Mutating a nanobody against the thiosulfate sulfurtransferase GlpE

The target was GlpE from Staphylococcaceae: MDINISQIDTVQKDDNSVIIDVRETDELELTGFLPGAVHYPMSTFNLDESSLDKDKSYYLVCKAGGRSKRVQEYMQSHGYEAHNVEGGMMEYTGPRNYIR

The starting nanobody, numbered sequentially rather than by an antibody scheme, was: QVQLQESGGGLVQAGGSLRLSCAASGSIFSDADFGWYRQAPGKLRELVAAILSDGIANYADSVKGRFTISRDNAKNTVYLQMNSLKAEDTAVYYCNAEPFEGLLSLEYWGQGTQVTVSS

All structures and outcomes here are a prediction model's reading of the interface, and none was measured at the bench.

The first variant combined Ala32Trp in CDR1 with Phe100Asp in CDR3, and was far less likely to bind, by the model, than the starting design, which served as the reference. Ala32 had only grazed the target's Arg70, while Phe100 had lain against its Met42, Arg67 and Arg70. The variant could not be placed reliably. Aspartate may have given up useful nonpolar surface, or tryptophan may have been too large, but the effects could not be separated.

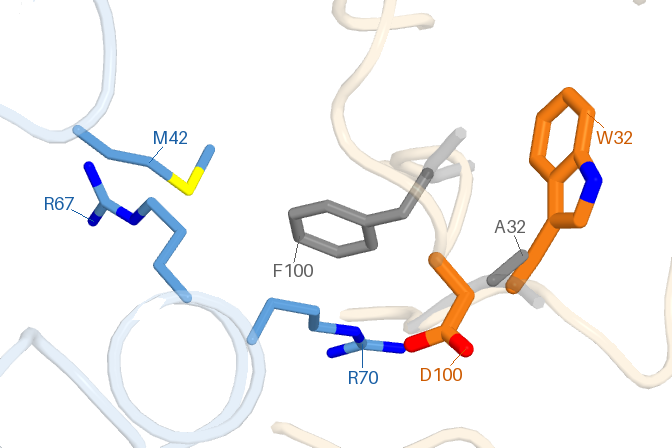
Phe100Asp and Ala32Trp laid onto the reference pose near Met42, Arg67 and Arg70, with old side chains gray, new ones orange and target residues blue. Each close-up shows one of several predicted models, with close polar atoms joined by dashes; only those that persist from model to model count as bonds in the text.

Asn58Tyr, in CDR2, scored about level with the reference. The asparagine had hydrogen-bonded to the backbone of the target's Ala64 and rested against Gly87, Met90 and Glu91. Tyrosine lost the bond, kept the packing and reached the target's Glu86, while the nanobody's Glu98 gained salt bridges to Lys63 and Arg67. Gains and losses may have cancelled, and the mutation was not kept.

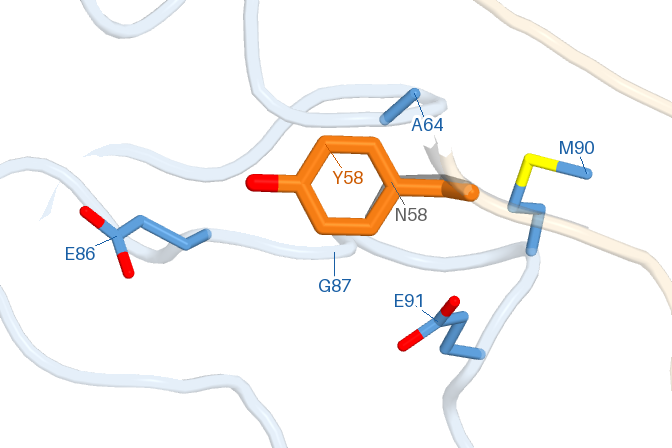
Asn58Tyr with the target's Ala64, Glu86, Gly87, Met90 and Glu91.

Asp33Tyr in CDR1, together with Ser53Asn in CDR2, was predicted to weaken binding greatly. Both original residues had held the target's Arg70, Asp33 through a salt bridge and Ser53 through a hydrogen bond. The model found no convincing arrangement for the variant. Losing the negative charge beside that arginine was a plausible cause, though this pair alone could not establish it.

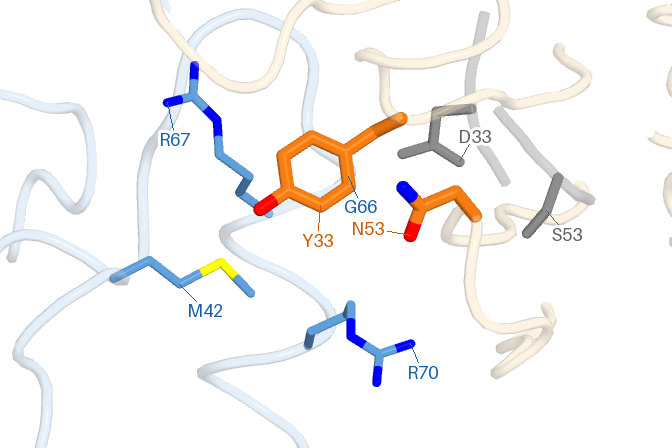
Asp33Tyr and Ser53Asn with the target's Met42, Gly66, Arg67 and Arg70.

With Ile28Phe in CDR1, the score was essentially unchanged. Neither side chain made lasting contact with the target. Elsewhere, the nanobody's Tyr37 lost its hydrogen bond to Lys63 and its Asn58 left Gly87, apparently at little cost. The reference stayed as it was.

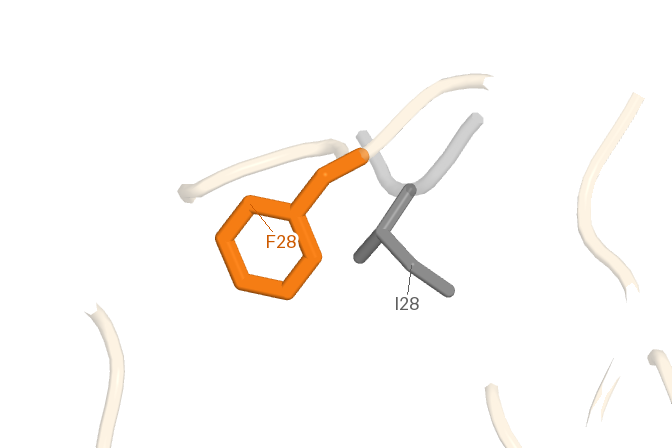
Ile28Phe, with no target residue near enough to be drawn.

A variant carrying Tyr59Pro in CDR2 and Ser105Asn in CDR3 was far inferior by the score. The backbone of Tyr59 had hydrogen-bonded to the target's Glu91, and Ser105 had just brushed its Met42. No dependable complex emerged. Proline lacks an amide hydrogen and restricts the backbone, so it could have disrupted that bond, although the asparagine may also have contributed.

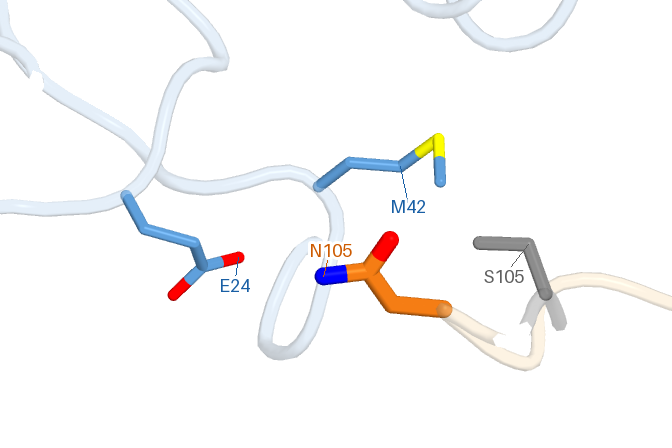
Ser105Asn laid onto the reference pose, near the target's Glu24 and Met42.

Leu52Phe, in CDR2, made the nanobody much less likely to bind, by the model. Leucine had sat against the target's Gly66, and with phenylalanine the binding mode became uncertain. Packing against glycine means lying close to the main chain, so the likely reading was that leucine fitted a tight spot that could not take a rigid ring.

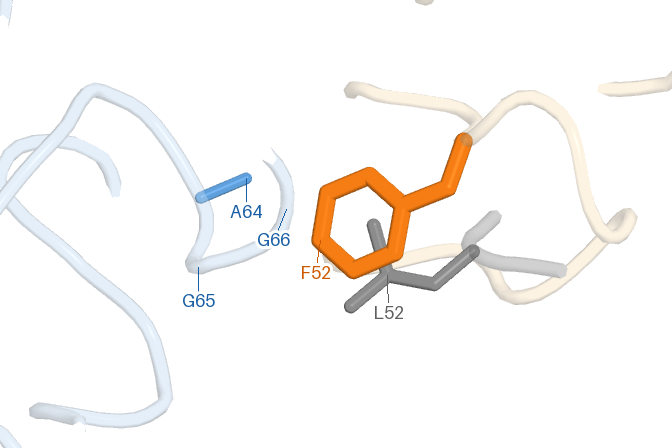
Leu52Phe beside the target's Ala64, Gly65 and Gly66.

Ser105Ile was predicted to weaken binding sharply. Where serine had made only glancing contact with the target's Met42, isoleucine leaned on Arg67. The nanobody's Glu98 gained a salt bridge to Lys63, but its Ser53 lost the hydrogen bond to Arg70. These changes did not readily explain so large a drop, though a branched side chain may have disturbed CDR3. The starting design remained the reference.

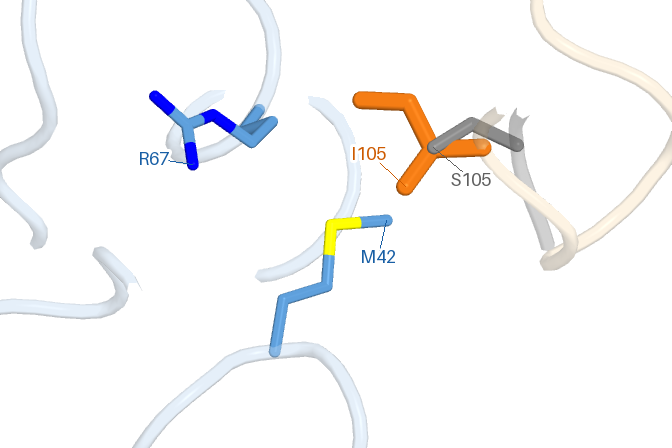
Ser105Ile with the target's Met42 and Arg67.

Pro99Ile and Gly102Glu, both in CDR3, gave a variant that was superior by the score. Position 99 had no persistent target contact before or after. Gly102 had scarcely reached the target's Arg70, whereas glutamate lay against Tyr74, presumably through its methylene groups. The nanobody's Leu103, already against Met42, Arg70, Val71 and Tyr74, now also reached Phe45, while its Asp31 lost a salt bridge to Arg70. Fuller coverage of this largely hydrophobic patch may have outweighed that loss, with either mutation possibly reshaping the loop. Both were carried into the new reference.

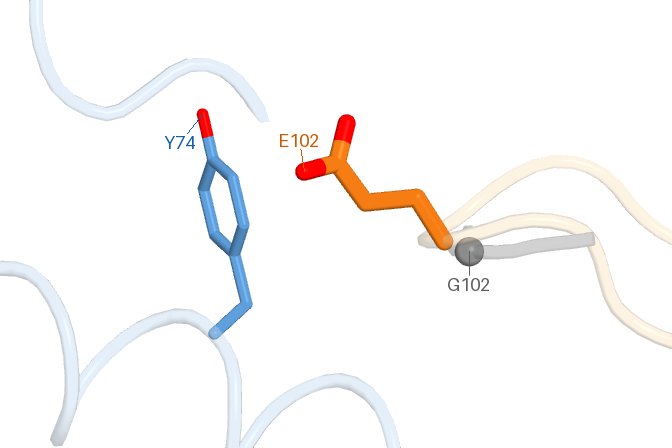
Gly102Glu with the target's Tyr74.

Ser53Asn, paired with Leu106Thr in CDR3, was predicted to strengthen binding. Serine had hydrogen-bonded to the target's Arg70, but the longer asparagine bonded to Lys69, and the nanobody's neighbouring Asp54 formed a salt bridge with the same lysine. Position 106 made no regular contact as leucine or threonine. An amide and a carboxylate are natural partners for lysine, which could explain the gain, although an indirect effect of Thr106 was not excluded. The result also shifted suspicion for the earlier Asp33Tyr and Ser53Asn result toward the tyrosine. This variant became the reference.

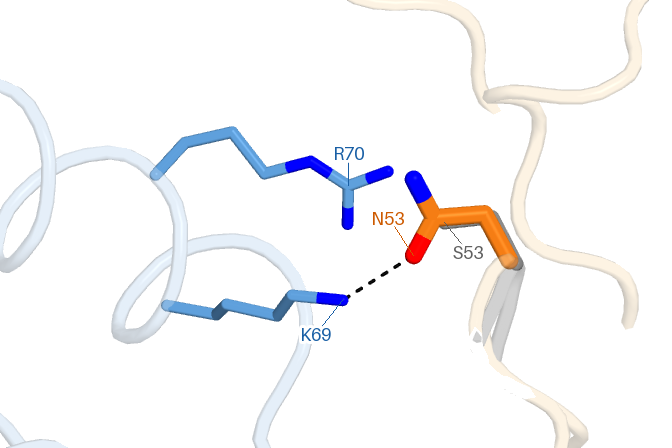
Ser53Asn with the target's Lys69 and Arg70.

By the model, a variant with Leu52Asp and Phe100Ile was far less likely to bind. Leu52 had covered the target's Gly65 and Gly66, and Phe100 had spanned Met42, Arg67 and Arg70. With both replaced, the model could not settle on a complex. Burying a charge against the glycines could be costly, as could trading a flat ring for a smaller, branched group.

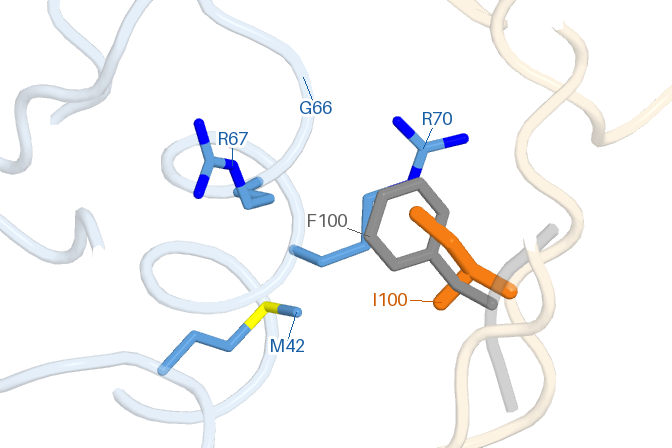
Phe100Ile laid onto the reference pose, near the target's Met42, Gly66, Arg67 and Arg70.

Tyr59Lys with Phe100Trp also proved far inferior by the score. The reference had the backbone bond from Tyr59 to the target's Glu91 and the ring of Phe100 against Met42, Arg67 and Arg70, but the variant had no trustworthy placement. Lysine can in principle make the same backbone bond, so an oversized tryptophan was one candidate explanation. Losing the tyrosine ring might equally have unsettled CDR2.

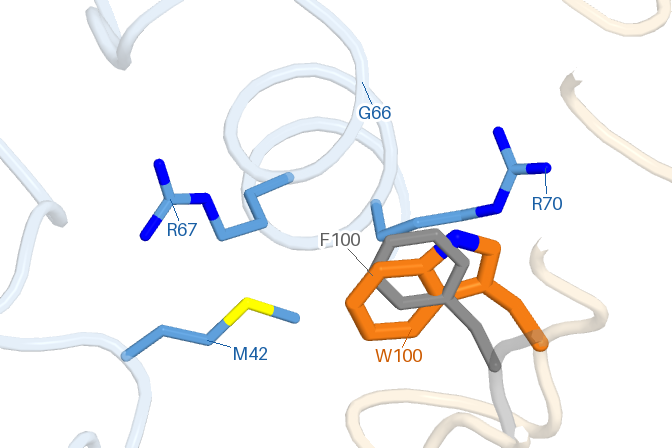
Phe100Trp with the target's Met42, Gly66, Arg67 and Arg70.

Asn58Ser was more likely to bind than the reference, by the model. Serine gave up the hydrogen bond to the target's Ala64 and the contacts with Gly87 and Met90, keeping only Glu91. On either side, however, the nanobody's Ile56 now met Glu86 and its Ala60 met Met90. The smaller residue may have let this stretch settle closer to the target. Since tyrosine had been tolerated, small size seemed helpful rather than required, and the Ala64 bond looked dispensable. Ser58 joined the reference.

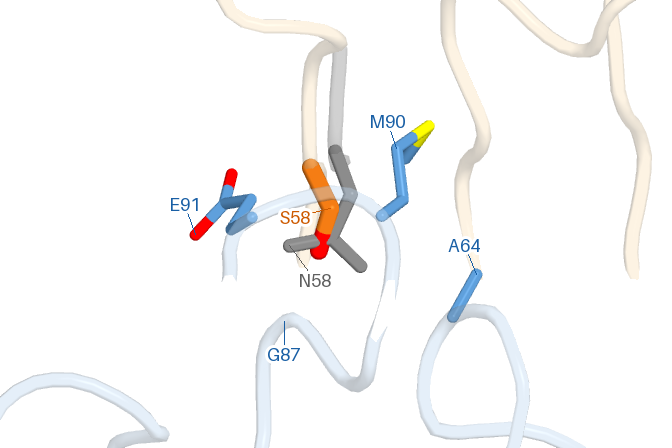
Asn58Ser with the target's Ala64, Gly87, Met90 and Glu91.

Ala57Thr, in CDR2, left predicted binding about where it was. Alanine had made no consistent target contact, and threonine only skimmed the target's Glu91, probably too lightly to matter. It was not carried forward.

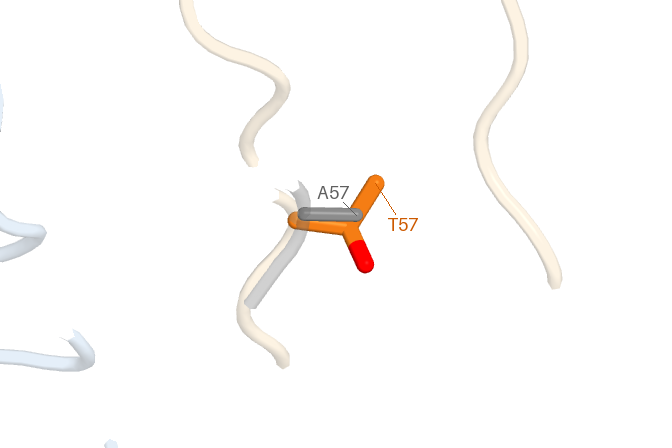
Ala57Thr, with no target residue within drawing range.

Asp54Arg in CDR2, combined with Ser105Gly, was predicted to weaken binding. The charge reversal exchanged a salt bridge to the target's Lys69 for one to its Glu73, and the nanobody's Asn53 lost its hydrogen bond to Lys69 too. Glycine gave up serine's slight touch on the target's Met42. The new ion pair may have been a poor substitute for the shared hold on the lysine, though a more flexible CDR3 could also have contributed. The reference was retained.

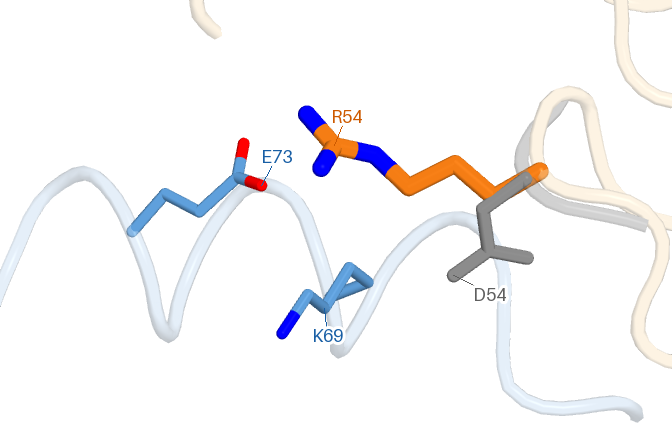
Asp54Arg with the target's Lys69 and Glu73.

Asp33Tyr on its own was far inferior to the reference by the score. Aspartate had formed a salt bridge with the target's Arg70, and with tyrosine the model had no confidence in where the nanobody sat. Here the substitution was sufficient by itself, most likely because it removed the arginine's counter-charge and put a bulky ring in its place.

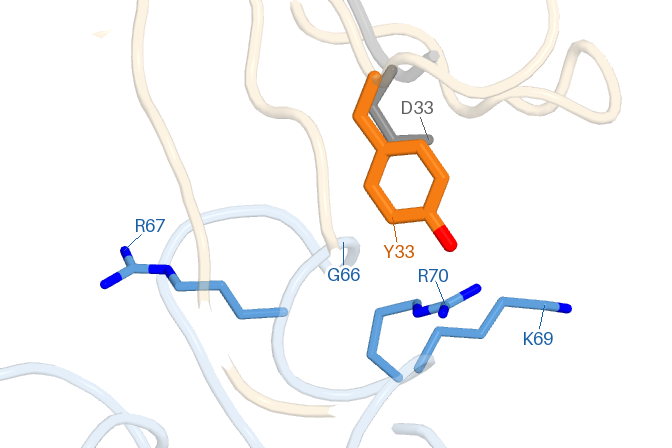
Asp33Tyr with the target's Gly66, Arg67, Lys69 and Arg70.

Ser58Gln with Phe100Leu was predicted to weaken binding severely. Ser58 had rested on the target's Glu91 and Phe100 on Met42, Arg67 and Arg70, and the variant yielded no well-defined complex. Position 58 had already accepted residues as different as serine and tyrosine, so losing the phenyl ring was the stronger suspect, though glutamine was never tested alone.

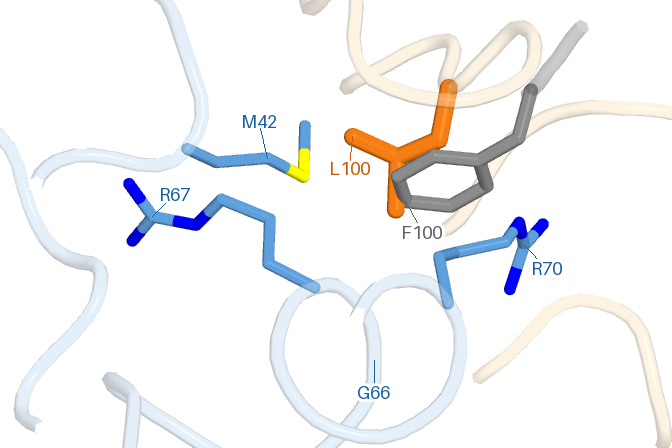
Phe100Leu with the target's Met42, Gly66, Arg67 and Arg70.

The best design overall carried Ser53Asn, Asn58Ser, Pro99Ile, Gly102Glu and Leu106Thr. It was far superior to the start by the score, and its interface was predicted with confidence. Its sequence was: QVQLQESGGGLVQAGGSLRLSCAASGSIFSDADFGWYRQAPGKLRELVAAILNDGIASYADSVKGRFTISRDNAKNTVYLQMNSLKAEDTAVYYCNAEIFEELLSTEYWGQGTQVTVSS

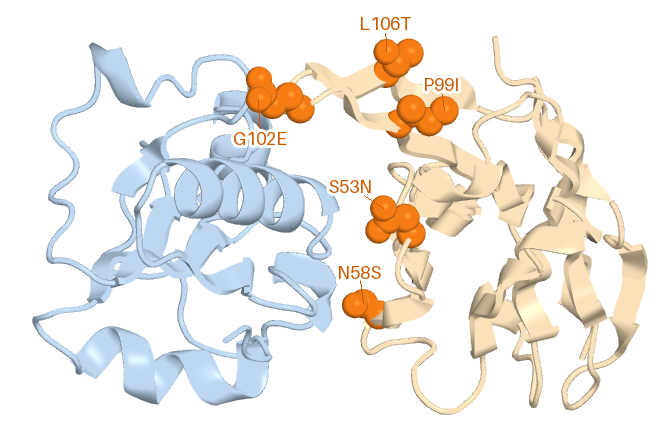
The final complex, with the target pale blue, the nanobody pale orange and the side chains that differ from the start as orange spheres.

Taken together, the predictions favored a binder that met the target's basic helical face with acidic and polar side chains: Asp33 for Arg70, and Asn53 with Asp54 for Lys69. Beside these, they favored Leu52 against the target's Gly65 and Gly66, and Phe100 across its Met42, Arg67 and Arg70. Every variant that replaced Phe100 scored far lower, though each carried a second mutation. The nanobody's Leu103, never varied, covered the patch around Met42, Phe45, Val71 and Tyr74, with Glu102 alongside on Tyr74.

At the other end of the interface, the model preferred a small serine at position 58, with the nanobody's Ile56 on Glu86, Leu47 on Lys63 and Met90, and Ala60 on Met90. The target's Glu91 was held by the nanobody's Tyr59 backbone and a salt bridge from its Lys64. The clearest things to avoid, by the predictions, were tyrosine at 33, phenylalanine at 52 and isoleucine at 105. On the weaker evidence of paired mutations, they also argued against reversing the charge at 54 or replacing Tyr59.